# Mutating a nanobody against a PSMD12/CSN4-like domain

Our target is the PSMD12/CSN4-like N-terminal domain-containing protein of Rotaria magnacalcarata.

Target sequence, possibly a single domain: MENNCSILIDQTLKECDELLRDGKIHEILHRLYTIEDETRIVRDVIANGKIILSIVQYCYKAQQWNLLAKHVIRYSQMSNQSQQIEMKIVQYLKSCIEEINDVKIKIKLIEILQKTSSPSNLKVESTNICFKKK

Starting nanobody, numbered sequentially along its chain: QVQLQESGGGLVQAGGSLRLSCAASGSIDDLMLSGWYRQAPGKEREFVATILEEISFSYADSVKGRFTISRDNAKNTVYLQMNSLKPEDTAVYYCAVFIFLGSGSSSHKRYWGQGTQVTVSS

Backbone model:
């Protein structure tokens, strides 16, 4: 019953993978923004978080570095209410930041990640310290 | 709330030009993905052009080279410059925007304009 949204989301993500191969980042974002709005309205926190993370991932995969940074900034500003989503975004960026070949964007992302970890001393120590070594 | 006001449509001869405007007003933190869609009689609404963060643009193949989308973030206004208009461009044009609502929100609320008629006579 409640998993009907999950099935639709999984189908949408499969279609977004095809759109990515066609270079259609605007269509991907249009679809994912729509689902983000819908999942937030119905308070499906797990699905909403999955969509927010997917938006970040598609910006990275499309090598849209300025868009990536913009979304990361905005989603970090919601961290006061959804720290699980922020942690997943941080983990994703840590796994892929070494592959970013634009030094200016890499520095910008590191700075953003450090700022997003500042509200919690214990969280900041575990994530920022590991991130800074890279 | 957010309201969209579209303007700039009308009747024009083939080969002519029009500039559509879509002004967003209300509690707006940031415009994100913005664009224009159109619907001709008896057809489904179709994508025309989108702009993302003033830095990324996408166009339908049928309008590439003739239409230019732009945005003025200070006025929260999206523009569509339509040149070399053809009778096939006749449609109701709709502005659509995704807006973050309020500081610190990640909500991607979509708003549609009321539509503006563009009629291109041969």

All the structures and binding effects here are computed, and only experiments could confirm them.

1. We begin with M32S/I51N/L52H. In CDR1, Met32 rests against the target's Tyr33 and Lys70; in CDR2, Leu52 meets its His26 and Leu67, while Ile51 grazes His26. Predicted affinity falls sharply. No reliable pose emerges, perhaps because three hydrophobic side chains turn polar at once. The starting design remains the incumbent.

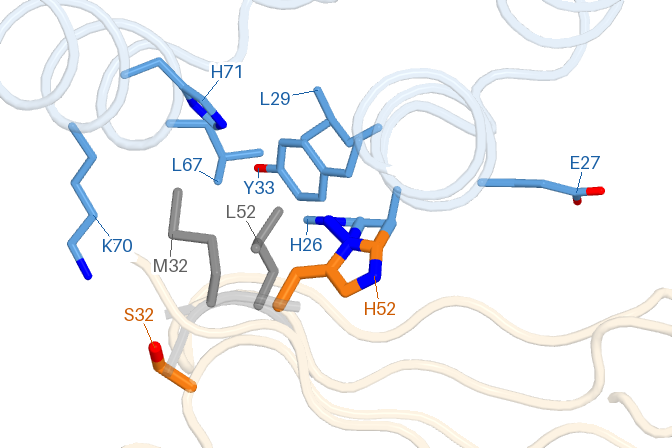
L52H and M32S near target His26, Tyr33, Leu67 and Lys70, with old side chains gray, new ones orange and target residues blue. Dashes in these pictures mark polar contacts in a single prediction; a bond that most other predictions lack is treated as absent in the text.

2. Next comes F57L/S58A/G104A. Ser58 lies against the target's His26, which Phe57 only brushes, and Gly104 in CDR3 skims its Gln77 and Met78. The fall in predicted affinity is large. The mutant cannot be placed with confidence, and such light contacts do not explain why.

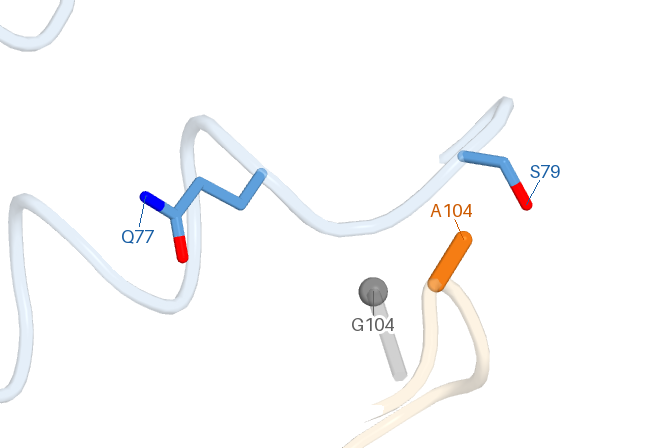
G104A beside target Gln77 and Ser79.

3. G104S/S106P/H108S changes only CDR3. Gly104 and Ser106 hardly reach the target, but His108 contacts its Tyr33, Glu36 and Tyr75, hydrogen-bonding to the last two. Predicted affinity falls steeply. The pose becomes uncertain; serine may be too small to replace the histidine, or proline may distort the loop.

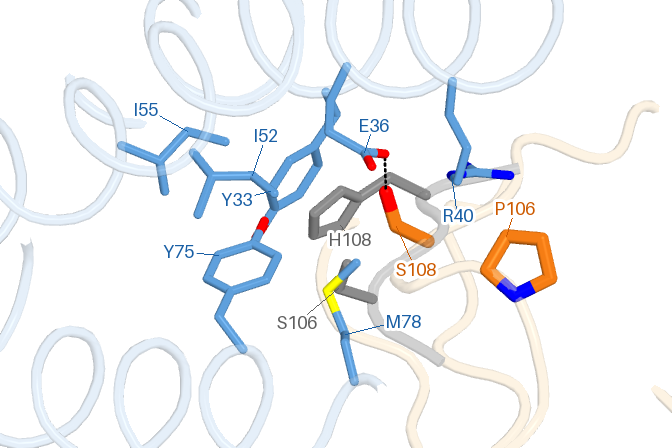
H108S and S106P near target Tyr33, Glu36, Tyr75 and Met78.

4. S106N/H108M revisits Ser106, at the edge of the target's Met78, and the hydrogen-bonding His108. Predicted affinity rises greatly, giving us a new incumbent. Met108 keeps the contact with target Tyr33 and makes a backbone hydrogen bond to Arg40, while Asn106 stays peripheral. The binder's Phe100 gains target Tyr75, and its Arg110 forms a salt bridge with Asp37. The pair probably lets CDR3 settle more favorably.

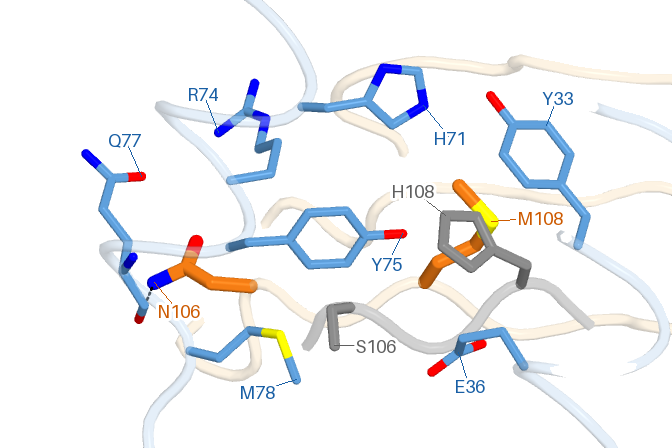
H108M and S106N near target Tyr33, Tyr75, Gln77 and Met78.

5. Now consider M32Q/F57L/S107D. Met32 sits against the target's Tyr33 and Lys70, whereas Phe57 and Ser107 just graze His26 and Met78, respectively. Predicted affinity falls heavily. There is no dependable pose; a polar residue at 32 is again a suspect, though F57L also recurs.

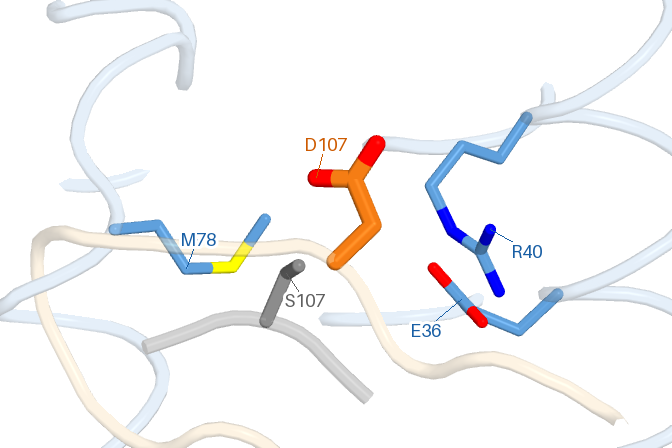
S107D laid onto the earlier design's pose, near target Glu36, Arg40 and Met78.

6. I51V/S58Y alters two residues beside the target's His26, Ile51 touching it faintly and Ser58 more fully. We see a large fall in predicted affinity. Val51 has no steady contact, and Tyr58 reaches target Ile25 as well as His26. The binder's Thr50 loses its hydrogen bond to His26, so the bulky ring may disturb the fit there.

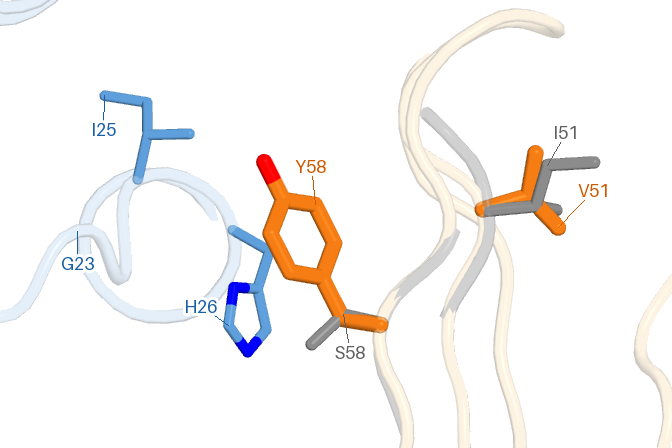
S58Y and I51V near target Ile25 and His26, with the old binder laid onto the new pose.

7. In D30S/N106L, we replace Asp30, which forms salt bridges with the target's Lys70 and Arg74, and Asn106, which skirts Gln77 and Met78. Predicted affinity falls a long way. With no trustworthy pose, we cannot separate the lost charge from the added leucine.

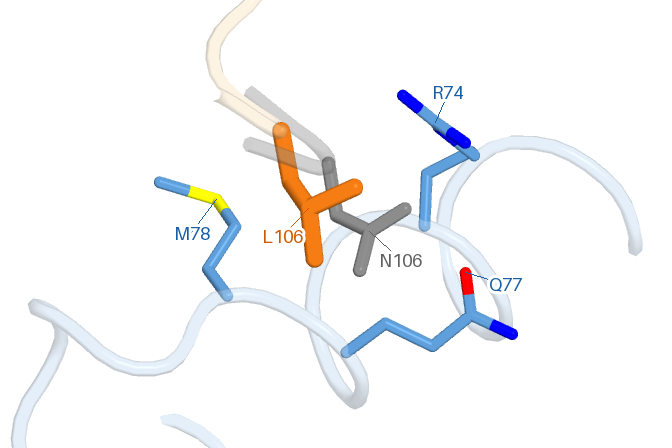
N106L near target Arg74, Gln77 and Met78.

8. D30S/F57T/R110F replaces Asp30 again, along with Phe57, at the fringe of target His26, and Arg110, the partner of target Asp37. Predicted affinity rises, and this becomes the incumbent. Ser30 has no steady contact and Thr57 remains marginal, but Phe110 spreads over the target's His30, Tyr33, Thr34 and Asp37. That aromatic packing plausibly outweighs the lost salt bridges. Evidently D30S can be tolerated, which casts suspicion on N106L in the previous mutant.

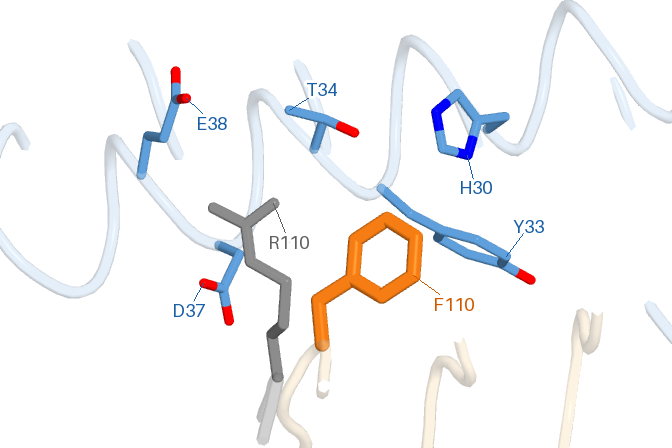
R110F against target His30, Tyr33, Thr34 and Asp37.

9. We turn to L33M/F98H/F110Y. Leu33 nestles among the target's His26, Leu29, His30 and Tyr33; Phe98 leans on Tyr33, and Phe110 covers the patch just described. Predicted affinity falls markedly. His98 adds a hydrogen bond to target His30, but Met33 loses Tyr33 and Tyr110 retains only His30. Thinner packing may be responsible.

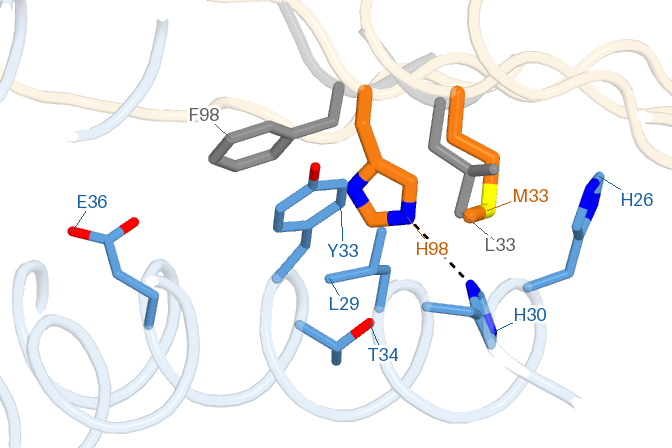
L33M and F98H near target His26, Leu29, His30 and Tyr33.

10. T50G/S56T/N106Q involves three hydrogen-bonding residues: Thr50 and Ser56 bond to the target's His26, and the Asn106 backbone to Arg74. Down goes predicted affinity, by a wide margin. The model finds no convincing pose, possibly because glycine removes the threonine's grip on His26.

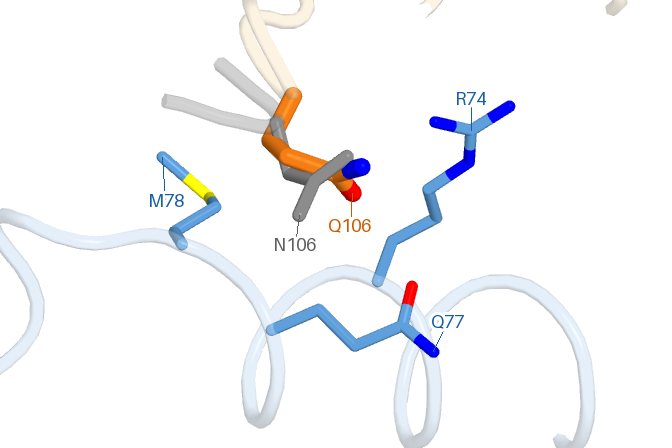
N106Q near target Arg74, Gln77 and Met78.

11. F98H/S107P/F110Y again replaces Phe98 and Phe110, both touching target Tyr33, this time with Ser107, whose backbone bonds to Arg74. Predicted affinity rises, and we carry all three forward. His98 hydrogen-bonds to target His30, Tyr110 rests against that same histidine, and Pro107 meets Arg40. The binder's Asp29 gains a salt bridge to Lys70. The contrast with mutant 9 suggests that keeping Leu33, stiffening CDR3 with proline, or both, makes the difference.

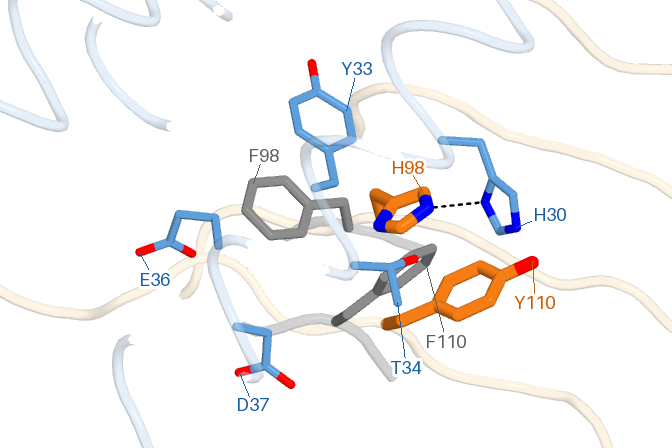
F110Y and F98H near target His30, Tyr33, Thr34 and Asp37.

12. With L33E/I51S, we change Leu33, set against the target's His26, His30 and Tyr33, and the marginal Ile51. Predicted affinity suffers a steep fall. No pose is secure. Burying a carboxylate among those rings is probably costly, although Ile51 may also support the nanobody's fold.

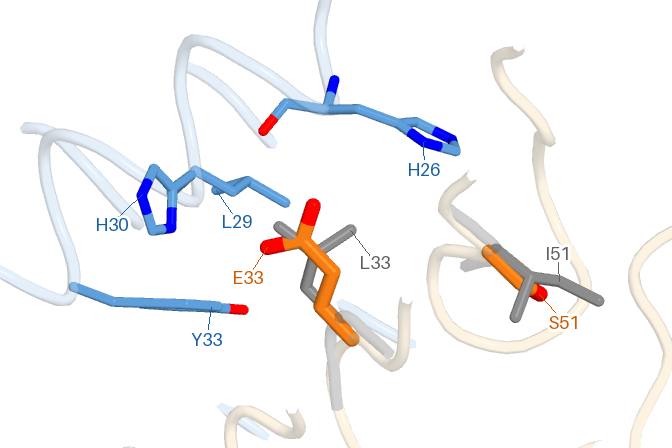
L33E and I51S laid onto the earlier design's pose, near target His26, Leu29, His30 and Tyr33.

13. S58N/S103T swaps Ser58, against target His26, and Ser103, just within reach of Arg74. Predicted affinity holds about level, so the incumbent stays. Asn58 keeps the His26 contact and Thr103 adds a backbone hydrogen bond to Arg74. Both sites seem to accept modest polar replacements.

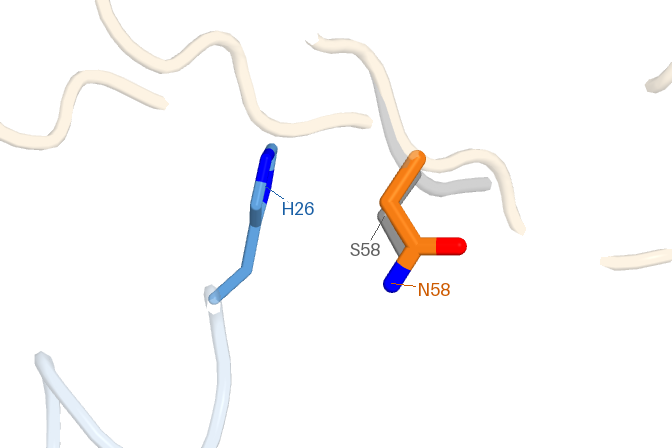
S58N beside target His26.

14. Take T57Y/N106M/P107T. Thr57 brushes the target's His26, the Asn106 backbone bonds to Arg74, and Pro107 touches Arg40. Predicted affinity is essentially unchanged, and the incumbent stands. Tyr57 stays marginal, Met106 lies along target Arg74 and Gln77, and Thr107 keeps Arg40. The binder's Glu53 replaces Asp29 in pairing with Lys70, so gains and losses may cancel. Proline at 107 appears dispensable here.

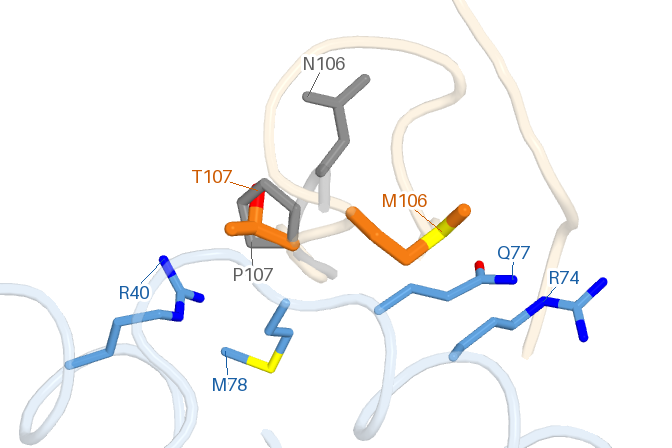
N106M and P107T near target Arg40, Arg74, Gln77 and Met78.

15. E54H/H98I replaces Glu54, which has no lasting target contact, and His98, which bonds to the target's His30 and leans on Tyr33. Predicted affinity falls substantially. The pose is left unresolved; isoleucine offers neither the hydrogen bond nor the flat ring that histidine shares with the original phenylalanine, which may matter.

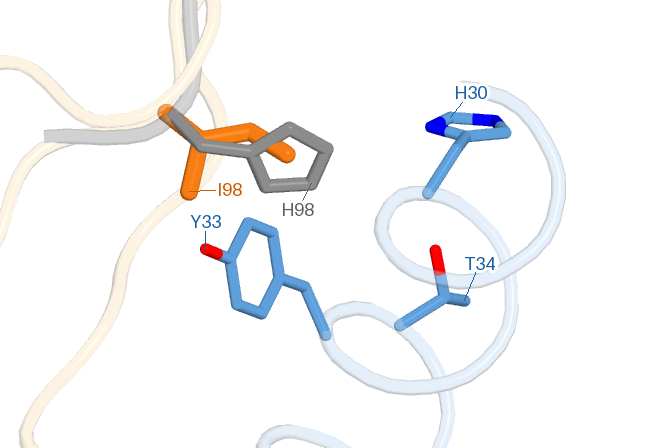
H98I laid onto the earlier design's pose, near target His30, Tyr33 and Thr34.

16. In L52S/P107Y, the outgoing Leu52 contacts the target's His26, Leu29 and Leu67, and Pro107 contacts Arg40. A large fall in predicted affinity follows. Tyr107 reaches widely, including target Glu36, His71, Tyr75 and Met78, yet Ser52 keeps only His26. Losing the hydrophobic contacts probably costs more than tyrosine supplies, unless the ring itself displaces the binder.

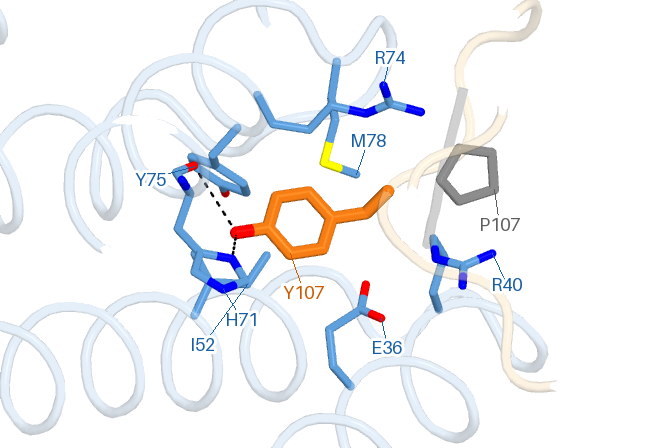
P107Y among target Glu36, Arg40, His71, Arg74, Tyr75 and Met78.

17. S58T/G104N changes Ser58, against target His26, and Gly104, which skims Arg74 and Gln77. Predicted affinity scarcely moves, and we keep the incumbent. Thr58 preserves the His26 contact and Asn104 settles against Gln77, apparently too peripheral a gain to matter.

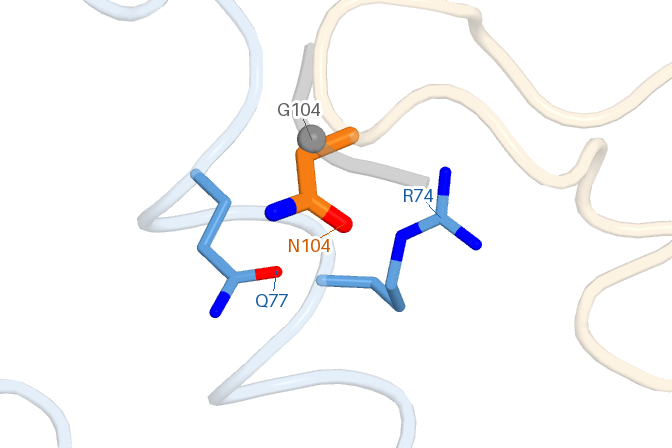
G104N near target Arg74 and Gln77.

18. I51F/L101I/S103N replaces Leu101, whose backbone bonds to target Arg74, and Ile51 and Ser103, which graze His26 and Arg74, respectively. Predicted affinity falls sharply. Phe51 remains marginal, while Ile101 and Asn103 make no steady contact, and the binder's Phe100 loses target Tyr75. Branching near the backbone at 101 may shift CDR3, though Phe51 could also contribute.

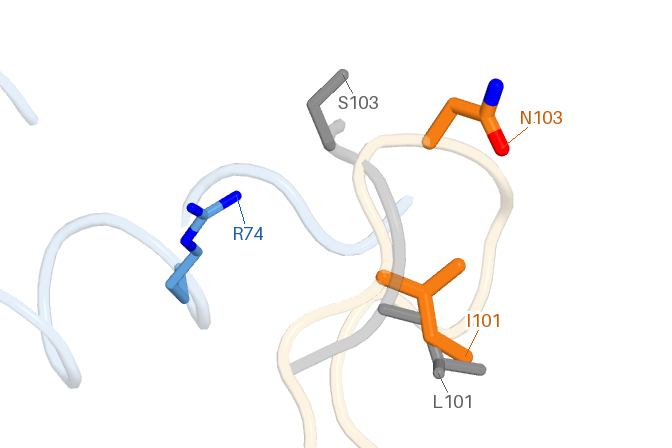
L101I and S103N near target Arg74.

The best design overall is mutant 11, which combines D30S/F57T/F98H/S106N/S107P/H108M/R110Y relative to the start. Its predicted affinity is far higher, and its modelled interface is confident.

Final sequence: QVQLQESGGGLVQAGGSLRLSCAASGSIDSLMLSGWYRQAPGKEREFVATILEEISTSYADSVKGRFTISRDNAKNTVYLQMNSLKPEDTAVYYCAVHIFLGSGSNPMKYYWGQGTQVTVSS

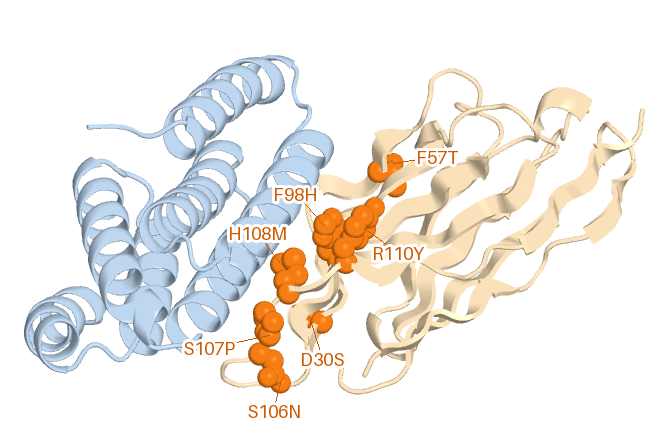
The final complex, with the target pale blue, the binder pale orange and side chains that differ from the start as orange spheres.

So what does this target want? The predictions favor hydrophobic cover for its helical face around His26, His30, Tyr33 and Leu67, supplied by the binder's Met32, Leu33, Leu52 and Met108. They favor hydrogen bonds from Thr50 to target His26 and from His98 to target His30, with an aromatic residue at 110 nearby. The binder's Phe100 lies across target Lys70, His71, Arg74 and Tyr75, while Asp29 pairs with the two basic residues there and Lys109 pairs with Asp37. The CDR3 backbone adds bonds to target Arg74 and Arg40.

Modest polar residues are tolerated at binder positions 58 and 104. The predictions discourage polar replacements at 32, 33 and 52, glycine at 50, tyrosine at 58, and replacing Ile51, although every mutation was tested in combination, so individual blame remains an inference. Above all, they favor preserving the hydrophobic center over adding contacts around it.